# Substitutions in an antibody Fv against the ribonuclease P protein

Target, the ribonuclease P protein component from Balneolaceae: MREKEPSNHTDSPDRRFTLSKSHILRGRRNFEELFSSSSLLTSKEVNLRYRTYPNADKNVLVGFIAPKKIGNAVKRIRTKRLLREAYRLNQHIITELPEITEMGLHYVFMAKHANLTFDMAERSVTDLLKQLRSTLTSKPSPI

Starting Fv: VH: QITLKESGPTLVKPTQTLTLTCTFSGFSLSDKRMAVSWIRQPPGKALEWLALITGFDAKFNNPSLKSRLTVTKDTSKNQVVLTMTNMDPVDTATYYCARSPNNRGFDYWGQGTLVTVSS VL: DIQMTQSPSSLSTSVGDRVTITCRASQGIYYGLAWYQQKPGKAPKLLIYEASKLQSGVASRFSGSGSGTDFTFTISSLQPEDVATYFCQQYFFTPYTFGQGTKLEIK

Predicted complex (target, then binder):
Amino acid sequence: MREKEPSNHTDSPDRRFTLSKSHILRGRRNFEELFSSSSLLTSKEVNLRYRTYPNADKNVLVGFIAPKKIGNAVKRIRTKRLLREAYRLNQHIITELPEITEMGLHYVFMAKHANLTFDMAERSVTDLLKQLRSTLTSKPSPI
Amino acid sequence: QITLKESGPTLVKPTQTLTLTCTFSGFSLSDKRMAVSWIRQPPGKALEWLALITGFDAKFNNPSLKSRLTVTKDTSKNQVVLTMTNMDPVDTATYYCARSPNNRGFDYWGQGTLVTVSS
Amino acid sequence: DIQMTQSPSSLSTSVGDRVTITCRASQGIYYGLAWYQQKPGKAPKLLIYEASKLQSGVASRFSGSGSGTDFTFTISSLQPEDVATYFCQQYFFTPYTFGQGTKLEIK
Repeated sequence: MREKEPSNHTDSPDRRFTLSKSHILRGRRNFEELFSSSSLLTSKEVNLRYRTYPNADKNVLVGFIAPKKIGNAVKRIRTKRLLREAYRLNQHIITELPEITEMGLHYVFMAKHANLTFDMAERSVTDLLKQLRSTLTSKPSPI
Repeated sequence: QITLKESGPTLVKPTQTLTLTCTFSGFSLSDKRMAVSWIRQPPGKALEWLALITGFDAKFNNPSLKSRLTVTKDTSKNQVVLTMTNMDPVDTATYYCARSPNNRGFDYWGQGTLVTVSS
Repeated sequence: DIQMTQSPSSLSTSVGDRVTITCRASQGIYYGLAWYQQKPGKAPKLLIYEASKLQSGVASRFSGSGSGTDFTFTISSLQPEDVATYFCQQYFFTPYTFGQGTKLEIK
């Protein structure tokens, strides 16, 4: 269930929905580093892999993957755009957390299939962002 | 310490529904990093992953088994339940439950329970 | 689904020998690979996760390497208790998939 924002626009005058290139995870080395020791969160249509770093200089960076197994290049490009747009509109769930100012965070949304509507993508992305928020704000349990 | 144990019927007739319970201790699905999966192994064959359920109540079933699978949990009892409909002799296998912290491989497994499907 | 192909399917060698088993994924899975040991009548035991990380309590003679599609599992000096079947498993994509196994025996 997507959390509803108030309809009164004066309650969020500083909330921005831009997603600049400086906040996108780039480069093969960065993906390799993330995926060498990432955690997985799952939702109905999308998976999220993330890694936290003690060094805030790593920044908060997001990536989007449409795996080759889900379809051809045209389908994958469209799928990545849907994931990016869903994240762009809902990024505040993570980017406004005070907890992330003292750490680095890299996270990548990965589609499970190529037959997503925007509504399906947005529900899965929002669910994953809420799971990640809960994880980042919770005290770790012993393992 | 950390343990998991499968329980349920060992003999099932074709077309019947199998219900297996995984009871575990030493960890909880209130831990948001934790997942429990069901995996089966037909005699002499490879392991097949069936389903998972997470501390966030997220669920995923292996698409190869379509809608035959249902997985549920009772966090207060430290239990996960697998339901598999329309059993067939080809479903004869040892069924395992296993945990995967951060979904990074299965570090603890139950001993397994052999389920035989025959008339 | 990601197909996991192991080689060889069986292997017979001597105590003290170096053992190498390979696993190939049909598509890149980065580092999302685990290796398991399974003895007859027993559940699998996790040895290696994230392609190369040794699970706690596992002997240091076991190791893993690789990324992407090609992975290698090594026993540096085979011991008698290592007689078992060894499986790779990918967990980078759902559904998770296992290799068919490599049966290891001692001459």

The site centres on target residues 32–49, which run from a helix through a serine-rich loop into strands. Light-chain aromatics cover target F35, P67 and M110, while CDR-H3 hydrogen-bonds to the backbone of target S37, S38 and L40. CDR-H2 lies against target T42, K112 and Q131, and CDR-H1 reaches the target's C-terminal tail.

Numbering is sequential along each chain. Every structure here, and every gain, loss or tie, is computed rather than measured.

## Light-chain K53Q

K53Q is predicted to weaken binding relative to the starting Fv, our parent unless a mutant outscores it. The lysine hydrogen-bonds to target S37, whereas glutamine finds no lasting partner, perhaps because it is too short.

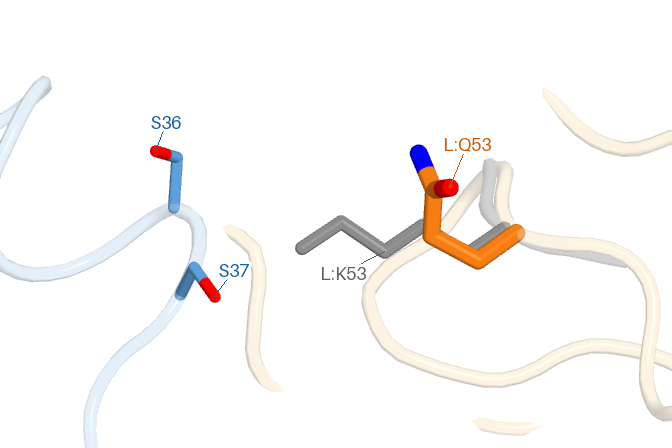
Light-chain K53Q near target S36 and S37, with the old side chain gray, the new one orange and target residues blue. Only one of the repeated predictions is pictured each time, with dashes for its possible hydrogen bonds; some don't hold up in repeat predictions, and the text doesn't count them.

## Heavy-chain D31G + light-chain P95S

This mutant scores far below the parent. Heavy-chain D31 only grazes target S141, as light-chain P95 does target K69, yet the mutant cannot be placed reliably on the target. Both substitutions could loosen their loops, but their effects cannot be separated.

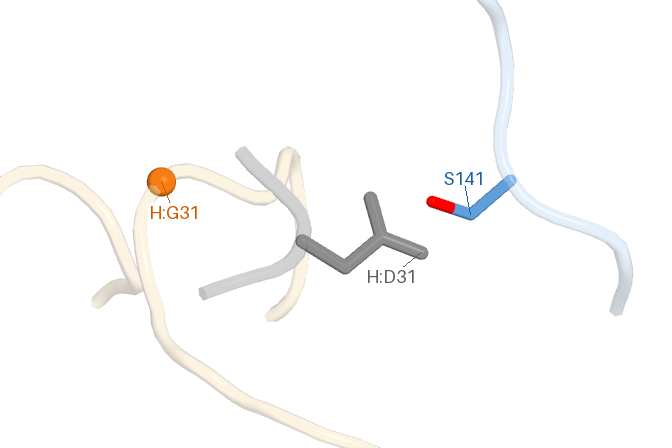
Heavy-chain D31G near target S141, with the mutant laid onto the parent's pose.

## Heavy-chain N103E

Predicted affinity decreases sharply with N103E. In CDR-H3, the asparagine rests against target L40 and hydrogen-bonds to its backbone; with glutamate, no convincing complex emerges. A longer, charged side chain that cannot donate a hydrogen bond probably suits this strand poorly.

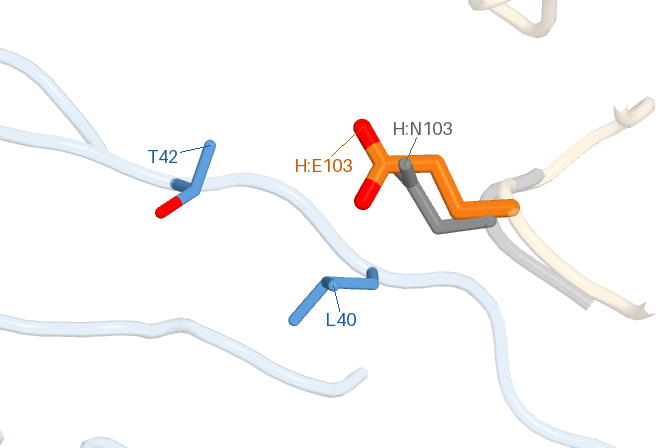
Heavy-chain N103E beside target L40 and T42.

## Heavy-chain L52K

L52K is predicted to be very harmful. This CDR-H2 leucine merely brushes target T42, but lysine leaves the binding mode uncertain. So slight a contact explains little; the cost may lie in burying a charge or disturbing the antibody's own packing.

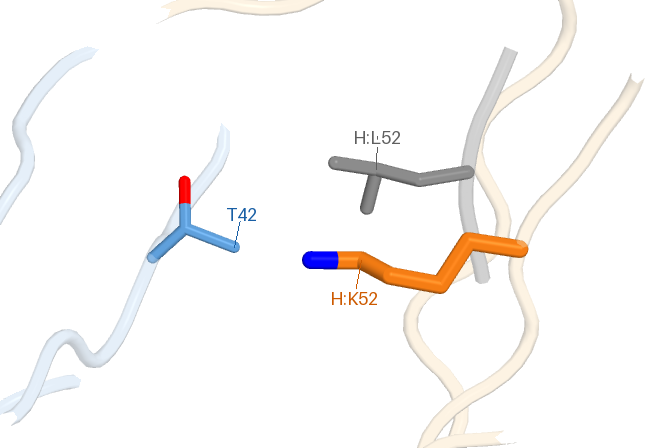
Heavy-chain L52K beside target T42.

## Heavy-chain T54Q

The T54Q mutant scores below the parent. Threonine hardly meets target T42, while glutamine reaches from CDR-H2 to hydrogen-bond with that residue's backbone. The contacts do not explain the loss, and an added hydrogen bond is evidently no guarantee of improvement.

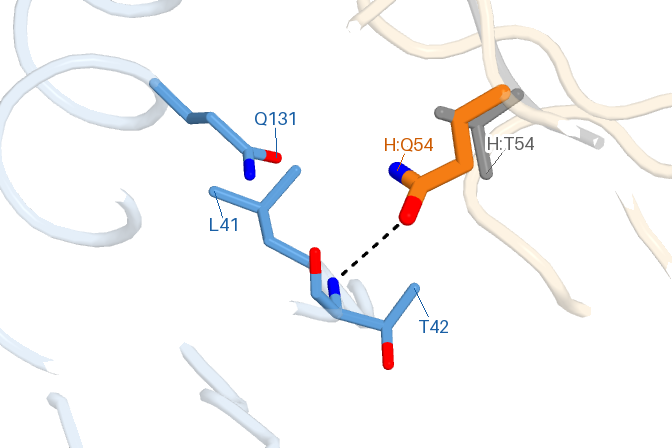
Heavy-chain T54Q with target L41, T42 and Q131.

## Heavy-chain K32H

Predicted affinity is lower with K32H. Histidine in CDR-H1 settles against target S134, which lysine only skims, and heavy-chain M34 gains contact with target I143. The packing looks more extensive, so the cause of the decrease is unclear.

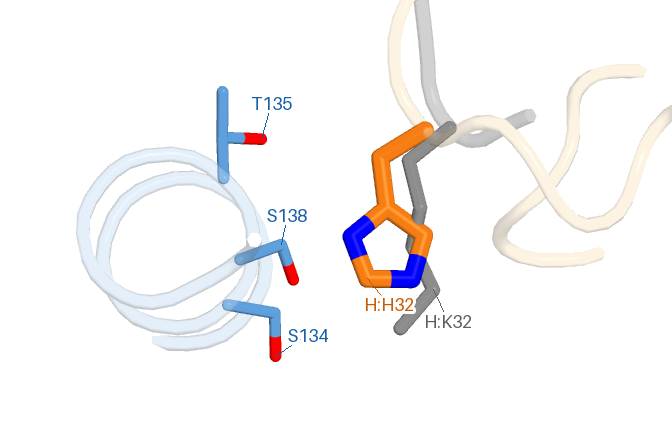
Heavy-chain K32H near target S134, T135 and S138.

## Heavy-chain R104Y

R104Y is predicted to weaken binding. The CDR-H3 arginine hydrogen-bonds to the backbone of target S37 and S38, whereas tyrosine holds no persistent contact. Heavy-chain R33 gains packing against target S141, but heavy-chain F56 loses target L41. A rigid ring seems a poor match for the serine loop's polar backbone.

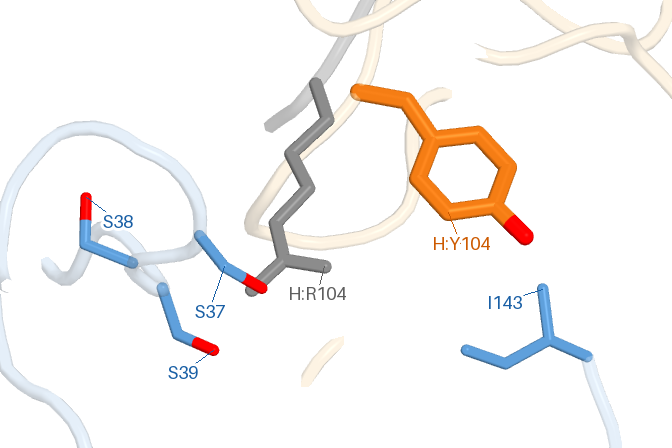
Heavy-chain R104Y with target S37, S38, S39 and I143.

## Light-chain F92E

F92E scores far below the parent. This CDR-L3 phenylalanine lies against target F35, R49 and M110, and its backbone hydrogen-bonds to R49. With glutamate, the Fv has no dependable placement. An acid might seem a natural partner for the arginine, but covering the largely nonpolar patch probably matters more.

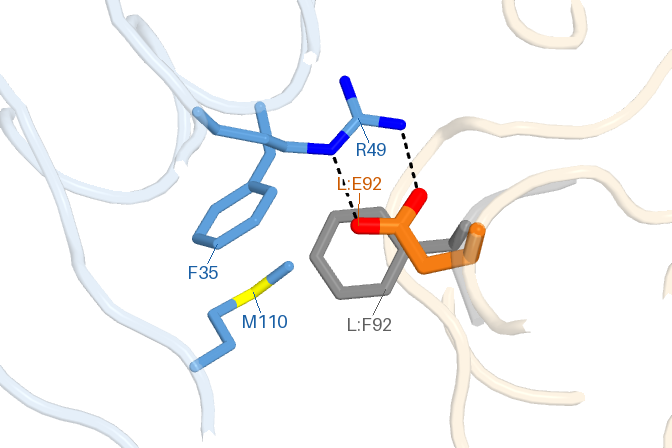
Light-chain F92E with target F35, R49 and M110.

## Heavy-chain R104N

With R104N, predicted affinity increases, and this mutant becomes the parent. Asparagine keeps the hydrogen bond to the backbone of target S38 and gives up the one to S37. Heavy-chain N102 now pairs backbone to backbone with target L40, and light-chain Y30 gains target F31. A compact polar residue may let CDR-H3 sit closer to the strand than arginine or tyrosine allows.

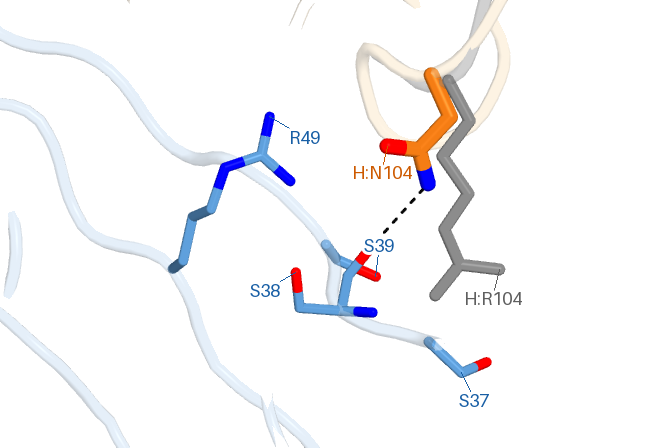
Heavy-chain R104N with target S37, S38, S39 and R49.

## Light-chain K53T + T94Y

Together these substitutions are predicted to weaken binding greatly. In the new parent, light-chain K53 only skims target S36 and S37, while T94 in CDR-L3 hydrogen-bonds to target N47 and, through its backbone, to target K69. The mutant gives no trustworthy complex, and this pair alone cannot tell us which substitution is responsible.

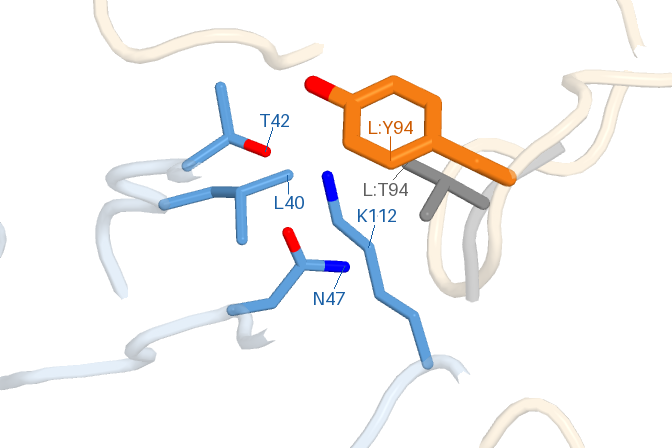
Light-chain T94Y in the double mutant, with target L40, T42, N47 and K112.

## Heavy-chain P101L

Predicted affinity is much lower with P101L. The CDR-H3 proline rests on target I143, whereas leucine keeps no regular contact. Light-chain K53 regains its hydrogen bond to target S37, but light-chain Y30 loses target F31. Beyond touching the tail, proline may hold CDR-H3 in a shape that fits the site.

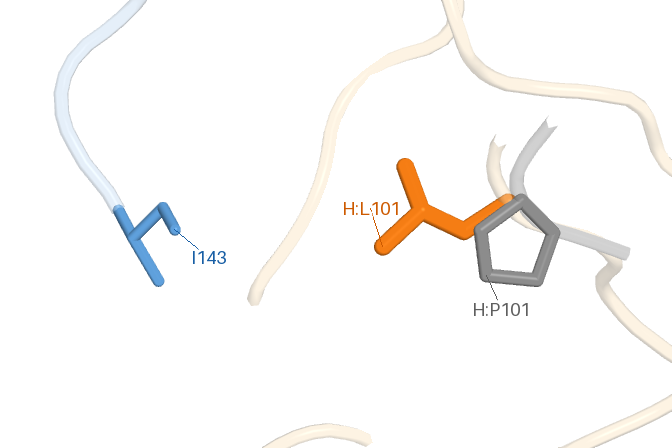
Heavy-chain P101L beside target I143.

## Light-chain T94Y

On its own, T94Y is predicted to be very harmful. Threonine's hydrogen bonds to target N47 and K69 give way to an ill-defined binding mode, plausibly because the ring is too large for the space. This substitution could therefore account for the double mutant's loss, though the effect of light-chain K53T remains unknown.

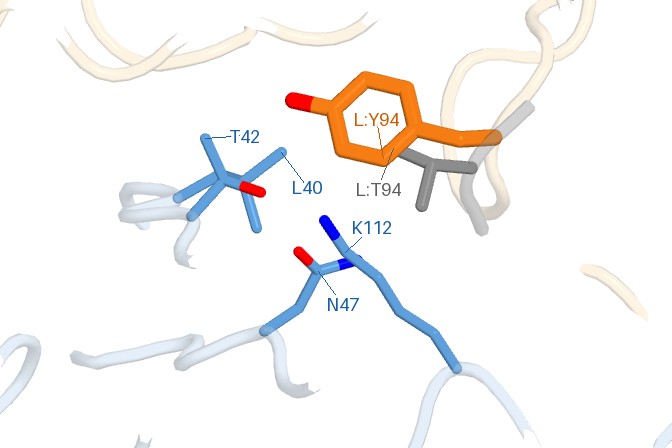
Light-chain T94Y with target L40, T42, N47 and K112.

## Heavy-chain F56L + light-chain Y96F

This mutant scores above the parent, and both substitutions are carried forward. Heavy-chain F56 touches target L41, Q131 and S134; leucine keeps only Q131, while heavy-chain K32 now packs against and hydrogen-bonds to S134. Light-chain residue 96, in CDR-L3, stays on target L40 with or without its hydroxyl, and light-chain Q27 loses contact with target K68.

The smaller leucine may make room for the lysine, or phenylalanine may better suit the nonpolar target L40. Neither substitution is tested alone, so neither can take the credit.

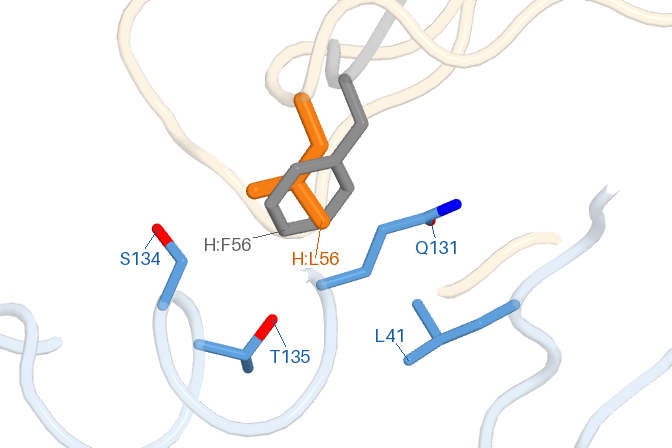
Heavy-chain F56L with target L41, Q131, S134 and T135.

## Heavy-chain A58H

Predicted affinity decreases steeply with A58H. The CDR-H2 alanine scarcely reaches target T42 and Q131, whereas histidine presses against Q131 and hydrogen-bonds to it. However, heavy-chain K32 loses its hold on target S134, and light-chain F93 comes off target K69. Losses so far apart suggest that the extra bulk shifts the whole Fv.

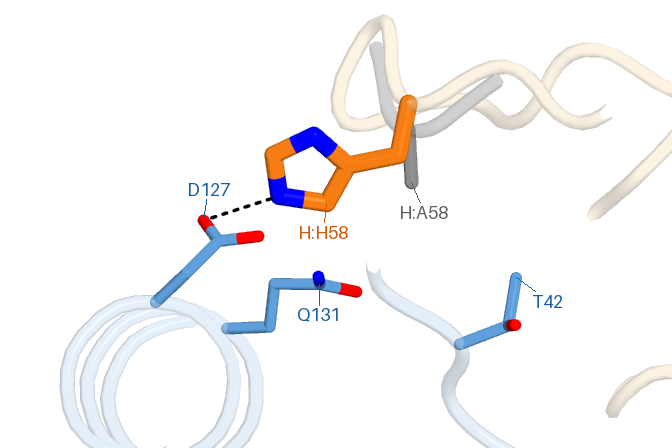
Heavy-chain A58H with target T42, D127 and Q131.

## Light-chain Q27L

Q27L is predicted to be harmless but no real help, so the parent keeps its glutamine. That CDR-L1 residue lies along target K69 and hydrogen-bonds to its backbone; leucine drops the bond and packs against both K68 and K69. Nonpolar contact with the lysines' aliphatic stems may roughly repay the lost bond.

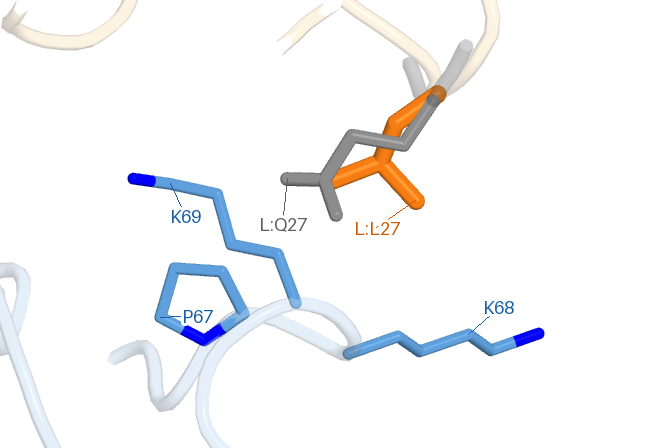
Light-chain Q27L with target P67, K68 and K69.

## Heavy-chain F60D

F60D is predicted to strengthen binding and is kept. In CDR-H2, phenylalanine simply leans on target K112; aspartate forms a salt bridge with it, and also packs against and hydrogen-bonds to target T42. The backbone of light-chain T94 gains a hydrogen bond to target N47, while heavy-chain P101 loses target I143. This polar, positively charged corner appears to prefer a short acid to a ring.

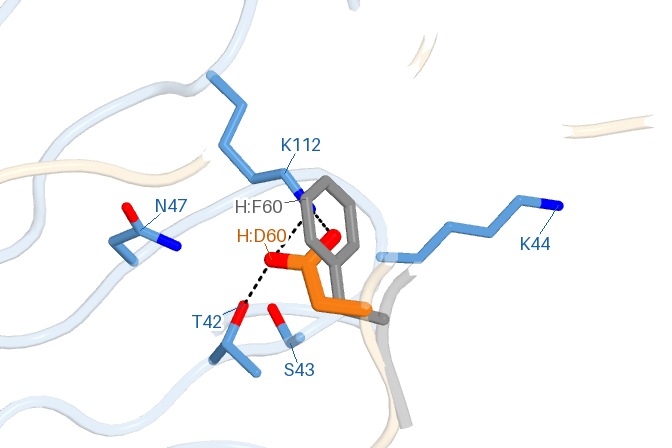
Heavy-chain F60D with target T42, S43, K44, N47 and K112.

## The final Fv and what the target favors

The best design carries heavy-chain F56L + F60D + R104N and light-chain Y96F. It scores far above the starting Fv, and its interface is predicted with confidence.

Final Fv: VH: QITLKESGPTLVKPTQTLTLTCTFSGFSLSDKRMAVSWIRQPPGKALEWLALITGLDAKDNNPSLKSRLTVTKDTSKNQVVLTMTNMDPVDTATYYCARSPNNNGFDYWGQGTLVTVSS VL: DIQMTQSPSSLSTSVGDRVTITCRASQGIYYGLAWYQQKPGKAPKLLIYEASKLQSGVASRFSGSGSGTDFTFTISSLQPEDVATYFCQQYFFTPFTFGQGTKLEIK

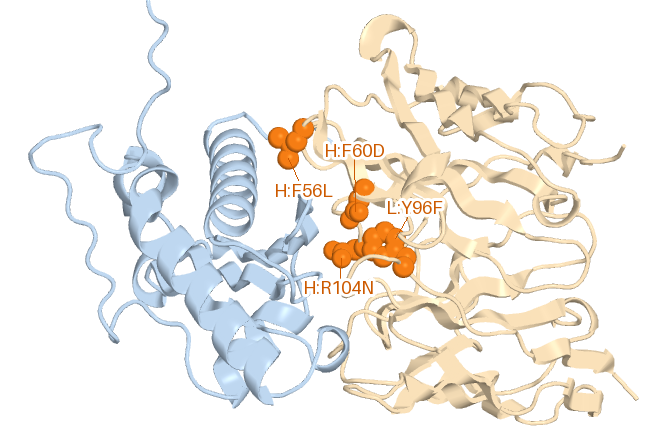
The whole final complex, with the target pale blue, the Fv pale orange and the side chains that differ from the start as orange spheres.

On the light chain, the predictions favor an aromatic face: F92 over target F35, R49 and M110, flanked by Y30 and Y31 on the helix and F93 on target P67 and K69. Of these rings, only F92 is tested by substitution. Light-chain position 94 does better with a small polar threonine beside target N47, while position 27 accepts glutamine or leucine.

On the heavy chain, they favor short, neutral hydrogen-bonding residues along target S38–L40, as N102, N103 and N104 provide, with proline retained at 101. Heavy-chain position 60 prefers an acid facing target K112. Heavy-chain L56 and light-chain F96, against target Q131 and L40 respectively, are favored as a pair.

The predictions argue against bulky rings at heavy-chain 58 and 104 or light-chain 94, glutamate at heavy-chain 103 or light-chain 92, and lysine at heavy-chain 52. They also advise judging a new contact by the whole interface, since heavy-chain T54Q, K32H and A58H each add one and still lower predicted affinity.